Mutations at the interface of a minibinder and a YhcH/YjgK/YiaL family protein

Target, a YhcH/YjgK/YiaL family protein from Marispirochaeta: MVQDRLTNGEKYTFLGKNFADAFKFLASVKAEELEEGKITVNGDAVYALVQKYTTKDPSEGALETHKRYADIQVILKGRERIDYCYAEGMTVKTPYSEDRDVAFFEMKEASRLLLEAGDFAVFLPDDAHAPKLSAGAPSDVLKIVVKVAL

Starting minibinder, 72 residues: GEEEEEEEIERLMARFMDLMEEAENSDDIPDRNFLFDQMENVLTKIKKYDPELERELLEEAEARGYVLDIGQ

Here is the predicted structure of the unmutated complex.
Amino acid sequence: MVQDRLTNGEKYTFLGKNFADAFKFLASVKAEELEEGKITVNGDAVYALVQKYTTKDPSEGALETHKRYADIQVILKGRERIDYCYAEGMTVKTPYSEDRDVAFFEMKEASRLLLEAGDFAVFLPDDAHAPKLSAGAPSDVLKIVVKVAL
Amino acid sequence: GEEEEEEEIERLMARFMDLMEEAENSDDIPDRNFLFDQMENVLTKIKKYDPELERELLEEAEARGYVLDIGQ
């Protein structure tokens, strides 16, 4: 997994063409113009989900993994904790769903990532992550999740 | 107040039902993934007001084969 500032996104275009398309799109984003919904960046290869929510207590979290897409999770407003661990030795909560490209696992002790406005994290298939968690007090968050086909 | 809470719960429930209907009518995987995420966010809000309603709505979505993460 990678965590960095969005202003450093060009460093990660070497990960592949779909990642380059994703970071080029992210460089063009203006938070004040975003509406919740899906944005097609490059057909099914790269798309973005614009989300607004209030963070939840970490006890309500679940670890998730994806197989077909990597996540680039970008915080545009607010503050969010994302728990991360390598996808090994986890207890299955919800088996993998082809339609959603997701499996859910019970929370376990993990690395606590703190993301603030302008931060991003990249999660690959072996990167189990529990997003939308409060880092202390609840925060209202504007997030883009770019799904990058692997 | 209690009246404002009931109005908010009704709005959230209506929103959840609209999202579920829209997901049922969509064949596009990225659109369905967005709709599922929105349903999760609405359930998280409902849980703060009425945990029993949240469980009922989750069960209804699961009965339709939807995979949602709502935590606990």

The site spanned several target strands and adjoining loops. On the binder's second helix, Pro30 rested against target Lys38 and Tyr47, and Phe34 against target Glu36, Gly37 and Leu49. Binder Asp37 and Glu40 formed salt bridges with target Lys132 and Arg100, respectively, and the binder's C-terminal loop reached target Phe104. All structures and binding changes were computed, not measured in the laboratory.

Binding was modelled for p.Ile29Arg, and the mutation helped. Near the start of the second helix, isoleucine had only grazed target Asp99, whereas arginine formed a salt bridge with it. That pairing probably outweighed repulsion from nearby target Arg68. The mutant became the current lead.

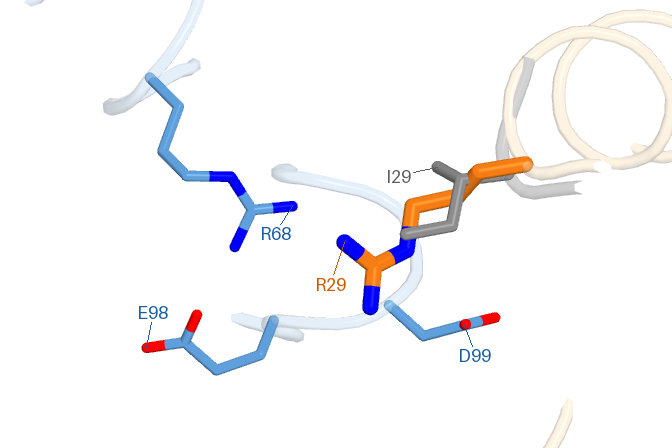
The p.Ile29Arg site, with the old side chain gray, the new one orange, and target Arg68, Glu98 and Asp99 blue. In every panel, a dashed line is a polar contact in that particular model; the discussion ignores those that don't recur across predictions.

For p.Phe36Tyr + p.Asp37Glu + p.Asp69Asn, the predicted effect was beneficial. Binder Tyr36 still lay against target Arg100 and added a hydrogen bond to target Asp99. The longer Glu37 gave up a hydrogen bond to target Gln51 but bridged to target Arg100 as well as Lys132. In the binder's loop, Asn69 stayed on target Phe104 and lost a salt bridge to target Lys93. Their contributions were not separated, and all three were carried forward.

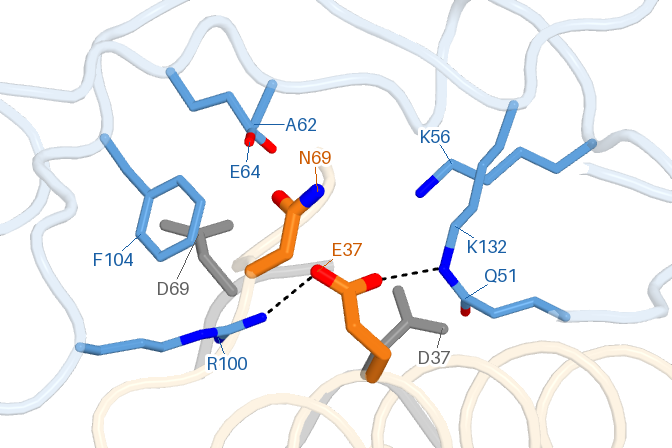
The p.Asp37Glu and p.Asp69Asn sites, with target Gln51, Glu64, Arg100, Phe104 and Lys132.

The predicted affinity of p.Pro30Val fell far below that of the current lead. Proline had fitted against target Lys38 and Tyr47, while the valine mutant could not be placed reliably and was dropped. Proline suits the first turn of a helix, so both its shape and its rigidity may have mattered.

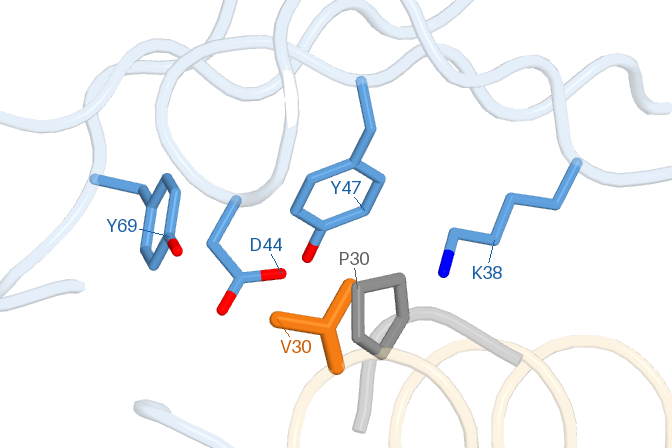
The p.Pro30Val site, with target Lys38, Asp44, Tyr47 and Tyr69.

In the p.Gln72Asn mutant, the modelled interaction was essentially preserved. The binder's terminal residue only brushed target Ser59, Glu60 and Lys93 with either amide, so shortening it presumably cost little. Gln72 was retained.

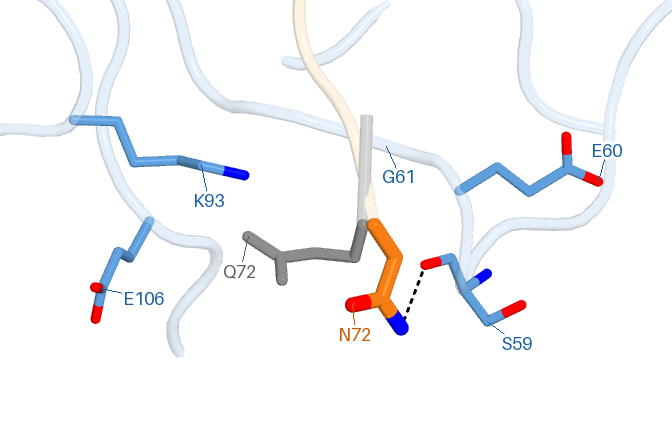
The p.Gln72Asn site, with target Ser59, Glu60 and Lys93.

Once p.Glu40Asp was in the sequence, expected affinity was higher. Both acids formed a salt bridge from the helix to target Arg100, but the shorter one may have held it with less loss of flexibility. Elsewhere, binder Pro30 and Tyr36 gained packing against target Asp44 and Asp99, respectively, while binder Asn41 lost its packing against target Tyr53. This mutant became the current lead.

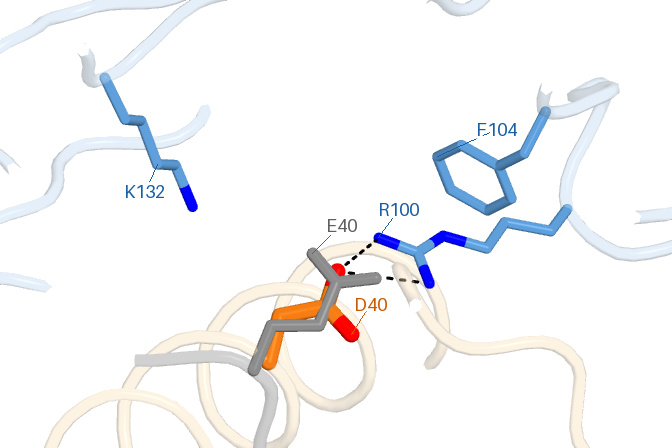
The p.Glu40Asp site, with target Arg100, Phe104 and Lys132.

Evaluation of p.Asp31Asn + p.Phe34Tyr + p.Tyr36Phe returned a predicted loss. Neutralizing binder position 31 removed a salt bridge to target Lys38, and Phe36 lost both hydrogen bonding and packing with target Asp99. Binder Tyr34 kept the same neighbors as phenylalanine. The lost polar contacts were plausible causes, and the set was discarded.

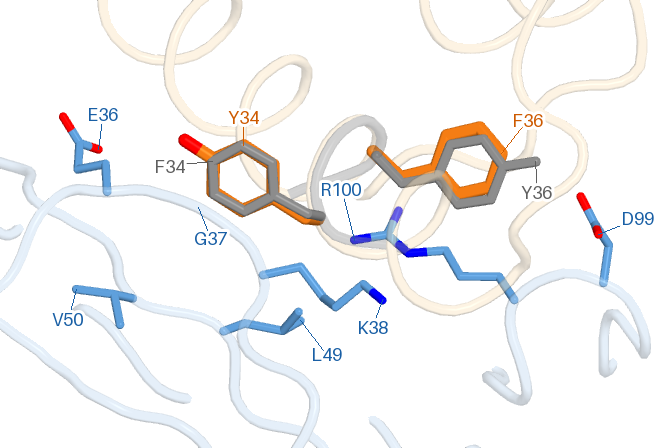
The p.Phe34Tyr and p.Tyr36Phe sites, with target Glu36, Gly37, Leu49, Asp99 and Arg100.

Binding was modelled for p.Tyr36His + p.Gln38Leu + p.Leu68Gln, and it suffered greatly. Binder His36 did not maintain tyrosine's contacts with target Asp99 and Arg100. Binder position 38 remained marginal, and loop position 68 lost its light contact with target Arg100 and Phe104. The whole binder shifted, and its Asp28 parted from target Lys38. The current lead was kept.

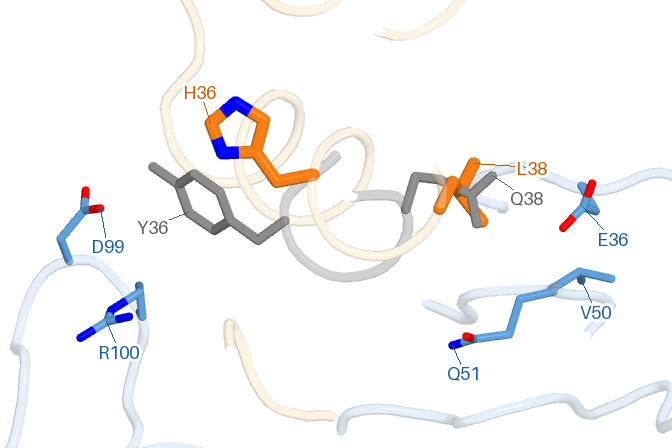
The p.Gln38Leu and p.Tyr36His sites, with target Glu36, Gln51, Asp99 and Arg100.

For p.Asp28Gly + p.Phe34Tyr + p.Asn41Thr, the predicted effect was strongly detrimental. Binder Asp28 had paired with target Lys38, Phe34 had covered target Glu36, Gly37 and Leu49, and Asn41 had hydrogen-bonded to target Gln51 and Lys132. No dependable bound arrangement emerged to show which change mattered, and none was kept.

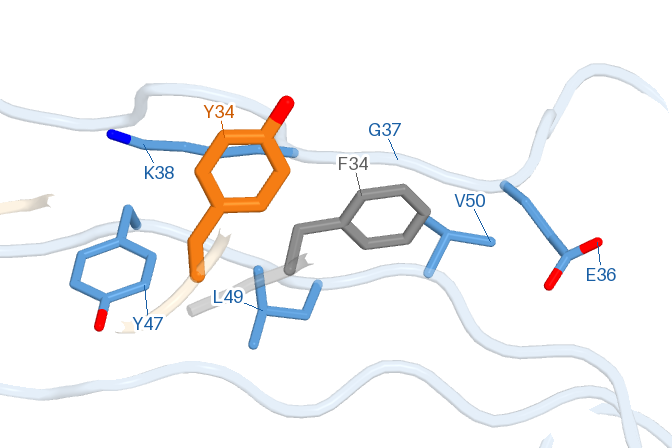
The p.Phe34Tyr site, with target Glu36, Gly37 and Leu49.

The predicted affinity of p.Tyr36Phe alone trailed that of the current lead. The ring still lay against target Arg100, but without the hydroxyl it lost its hydrogen bond and packing with target Asp99. Binder Arg29 also lost a hydrogen bond to that residue's backbone. This single mutation suggested that the hydroxyl helped secure the target loop, and Tyr36 stayed.

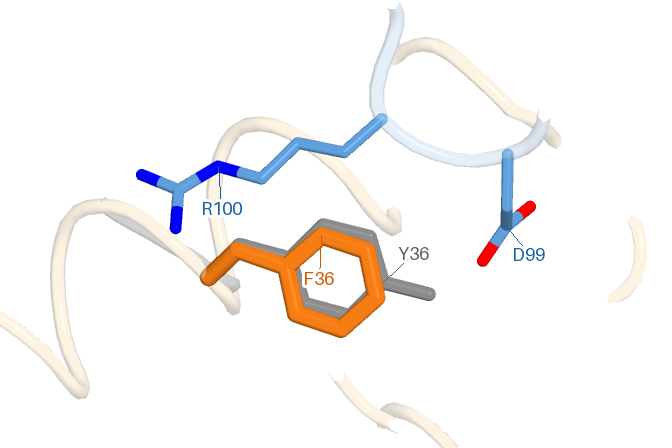
The p.Tyr36Phe site, with target Asp99 and Arg100.

In the p.Arg29Glu + p.Lys47Val + p.Asn69Leu mutant, the modelled interaction was greatly weakened. Binder Glu29 gained a salt bridge with target Arg68 but lost the hydrogen bond to the backbone of target Asp99. Binder Val47 lost a faint contact with target Glu60, and Leu69 left target Phe104. The new charge pair apparently could not compensate, and the mutant was set aside.

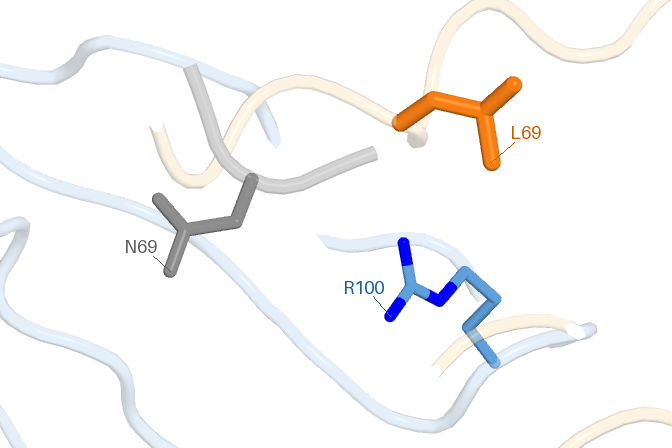
The p.Asn69Leu site near target Arg100, with the old binder superimposed on the new pose.

With p.Asp31Gln + p.Asn33Gln + p.Ile70Val in the sequence, expected affinity rose. Binder Gln33 exchanged a hydrogen bond to target Tyr47 for packing against target Tyr47 and Arg100 and a hydrogen bond to the backbone of target Asp99. Its extra reach may have offset the salt bridge lost between binder position 31 and target Lys38, although no mutation was tested alone. Binder Val70 kept isoleucine's packing and backbone hydrogen bond with target Lys93. All three entered the current lead.

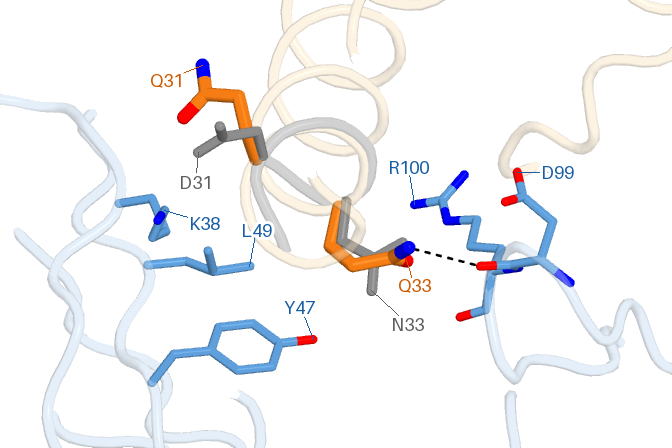
The p.Asn33Gln and p.Asp31Gln sites, with target Lys38, Tyr47, Asp99 and Arg100.

Evaluation of p.Lys48Arg returned a neutral prediction. Neither basic side chain made a lasting contact with the target from this helix position, and the mutation was not adopted.

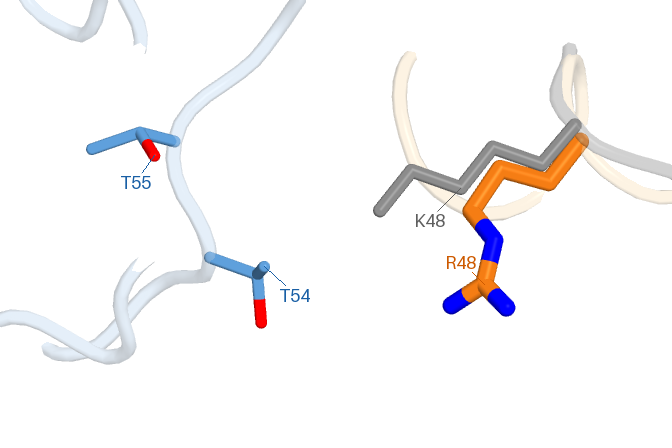
The p.Lys48Arg site, with target Thr54 and Thr55.

Binding was modelled for p.Gln38Ala + p.Lys48Arg + p.Gly71Ala, which neither helped nor hurt appreciably. Binder Ala38 lost a hydrogen bond to target Glu36, Ala71 lost a backbone hydrogen bond to target Lys93, and Arg48 only skimmed target Thr54. Both bonds therefore appeared dispensable in this combination. The current lead was unchanged.

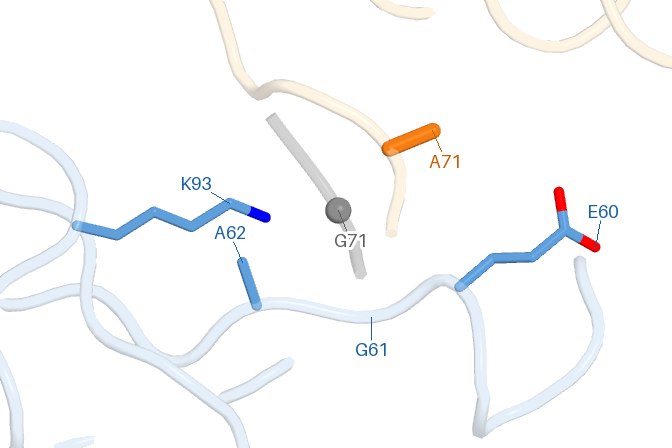
The p.Gly71Ala site, with target Glu60, Gly61, Ala62 and Lys93.

For p.Gln33Trp, the predicted effect was severely detrimental. Tryptophan kept glutamine's contacts and additionally reached target Tyr69, Asp101 and Lys147. However, binder Pro30 lost its packing against target Asp44, and binder Asn41 its hydrogen bond to target Gln51. The bulky ring may have disturbed the seating of the helix, and it was rejected.

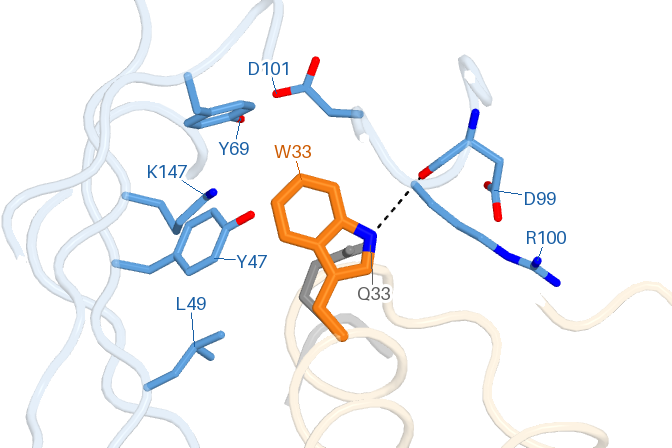
The p.Gln33Trp site, with target Tyr47, Tyr69, Arg100, Asp101 and Lys147.

The predicted affinity of p.Tyr36Thr + p.Lys48Ser + p.Gly71Tyr lagged far behind that of the current lead. Binder Thr36 hydrogen-bonded to target Arg100 but no longer engaged target Asp99, and binder Gln33 lost its hold on both. Binder Tyr71 lost the backbone bond to target Lys93, while position 48 still had no stable partner. A looser grip on the target loop was one possible cause. The set was dropped.

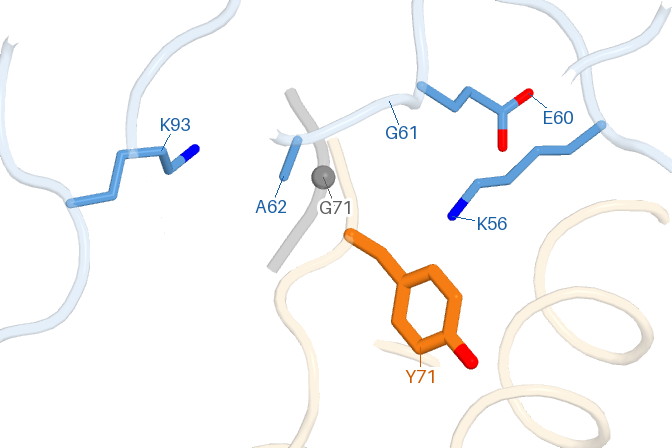
The p.Gly71Tyr site, with target Lys56, Glu60 and Lys93.

In the p.Asn41His mutant, the modelled interaction was much weaker. Histidine still lay against target Tyr53 but made neither of asparagine's hydrogen bonds to target Gln51 and Lys132. The small amide, able to donate and accept at once, probably matched these partners better than a ring could. Asn41 was retained.

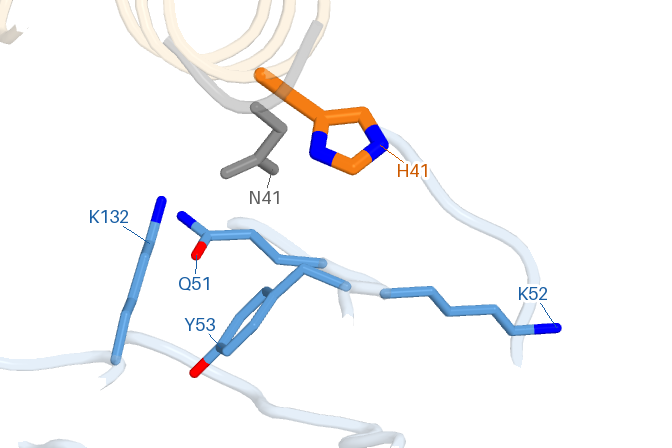
The p.Asn41His site, with target Gln51, Tyr53 and Lys132.

Once p.Arg32His + p.Phe34Asp + p.Tyr36Glu was introduced, expected affinity was far lower. The mutations removed an arginine paired with target Asp99 and two aromatic rings from the helix. The new acids might have been repelled by target Glu36 and Asp99, but the complex was too uncertain to assign contacts. The mutant was discarded.

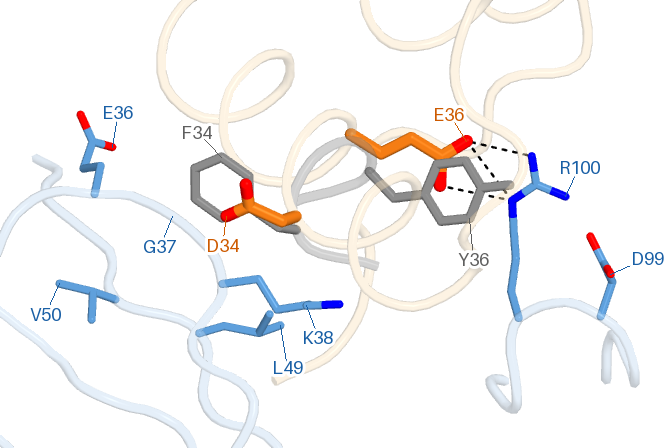
The p.Phe34Asp and p.Tyr36Glu sites, with target Glu36, Gly37, Asp99 and Arg100.

The best design overall carried p.Ile29Arg + p.Asp31Gln + p.Asn33Gln + p.Phe36Tyr + p.Asp37Glu + p.Glu40Asp + p.Asp69Asn + p.Ile70Val. Its interface was modelled with confidence, and it was predicted to bind far better than the starting design.

Final sequence: GEEEEEEEIERLMARFMDLMEEAENSDDRPQRQFLYEQMDNVLTKIKKYDPELERELLEEAEARGYVLNVGQ

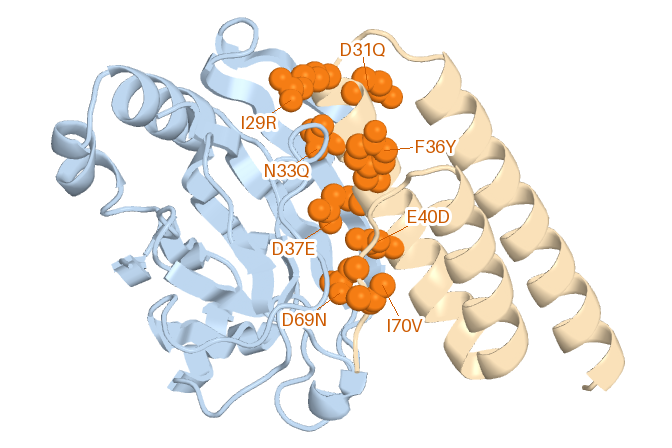
The final complex, with the target pale blue, the binder pale orange and side chains that differ from the start as orange spheres.

The predictions favored a binder helix that engaged target Asp99 and Arg100 while lying across the neighboring strands. Single mutations supported arginine at binder position 29 near the acidic loop, proline at 30, glutamine over tryptophan at 33, tyrosine with its hydroxyl at 36, a short acid at 40, and asparagine at 41 for target Gln51 and Lys132. Support for binder Asp28, Arg32, Phe34 and Glu37 came only from contacts and combined mutations. Binder Val67, Asn69 and Val70 provided a second contact area around target Phe104 and Lys93, while positions 38, 48, 71 and 72 tolerated some modest changes. The predictions disfavored valine at 30, a bulky ring at 33, histidine at 41, and every mutant that gave up Tyr36.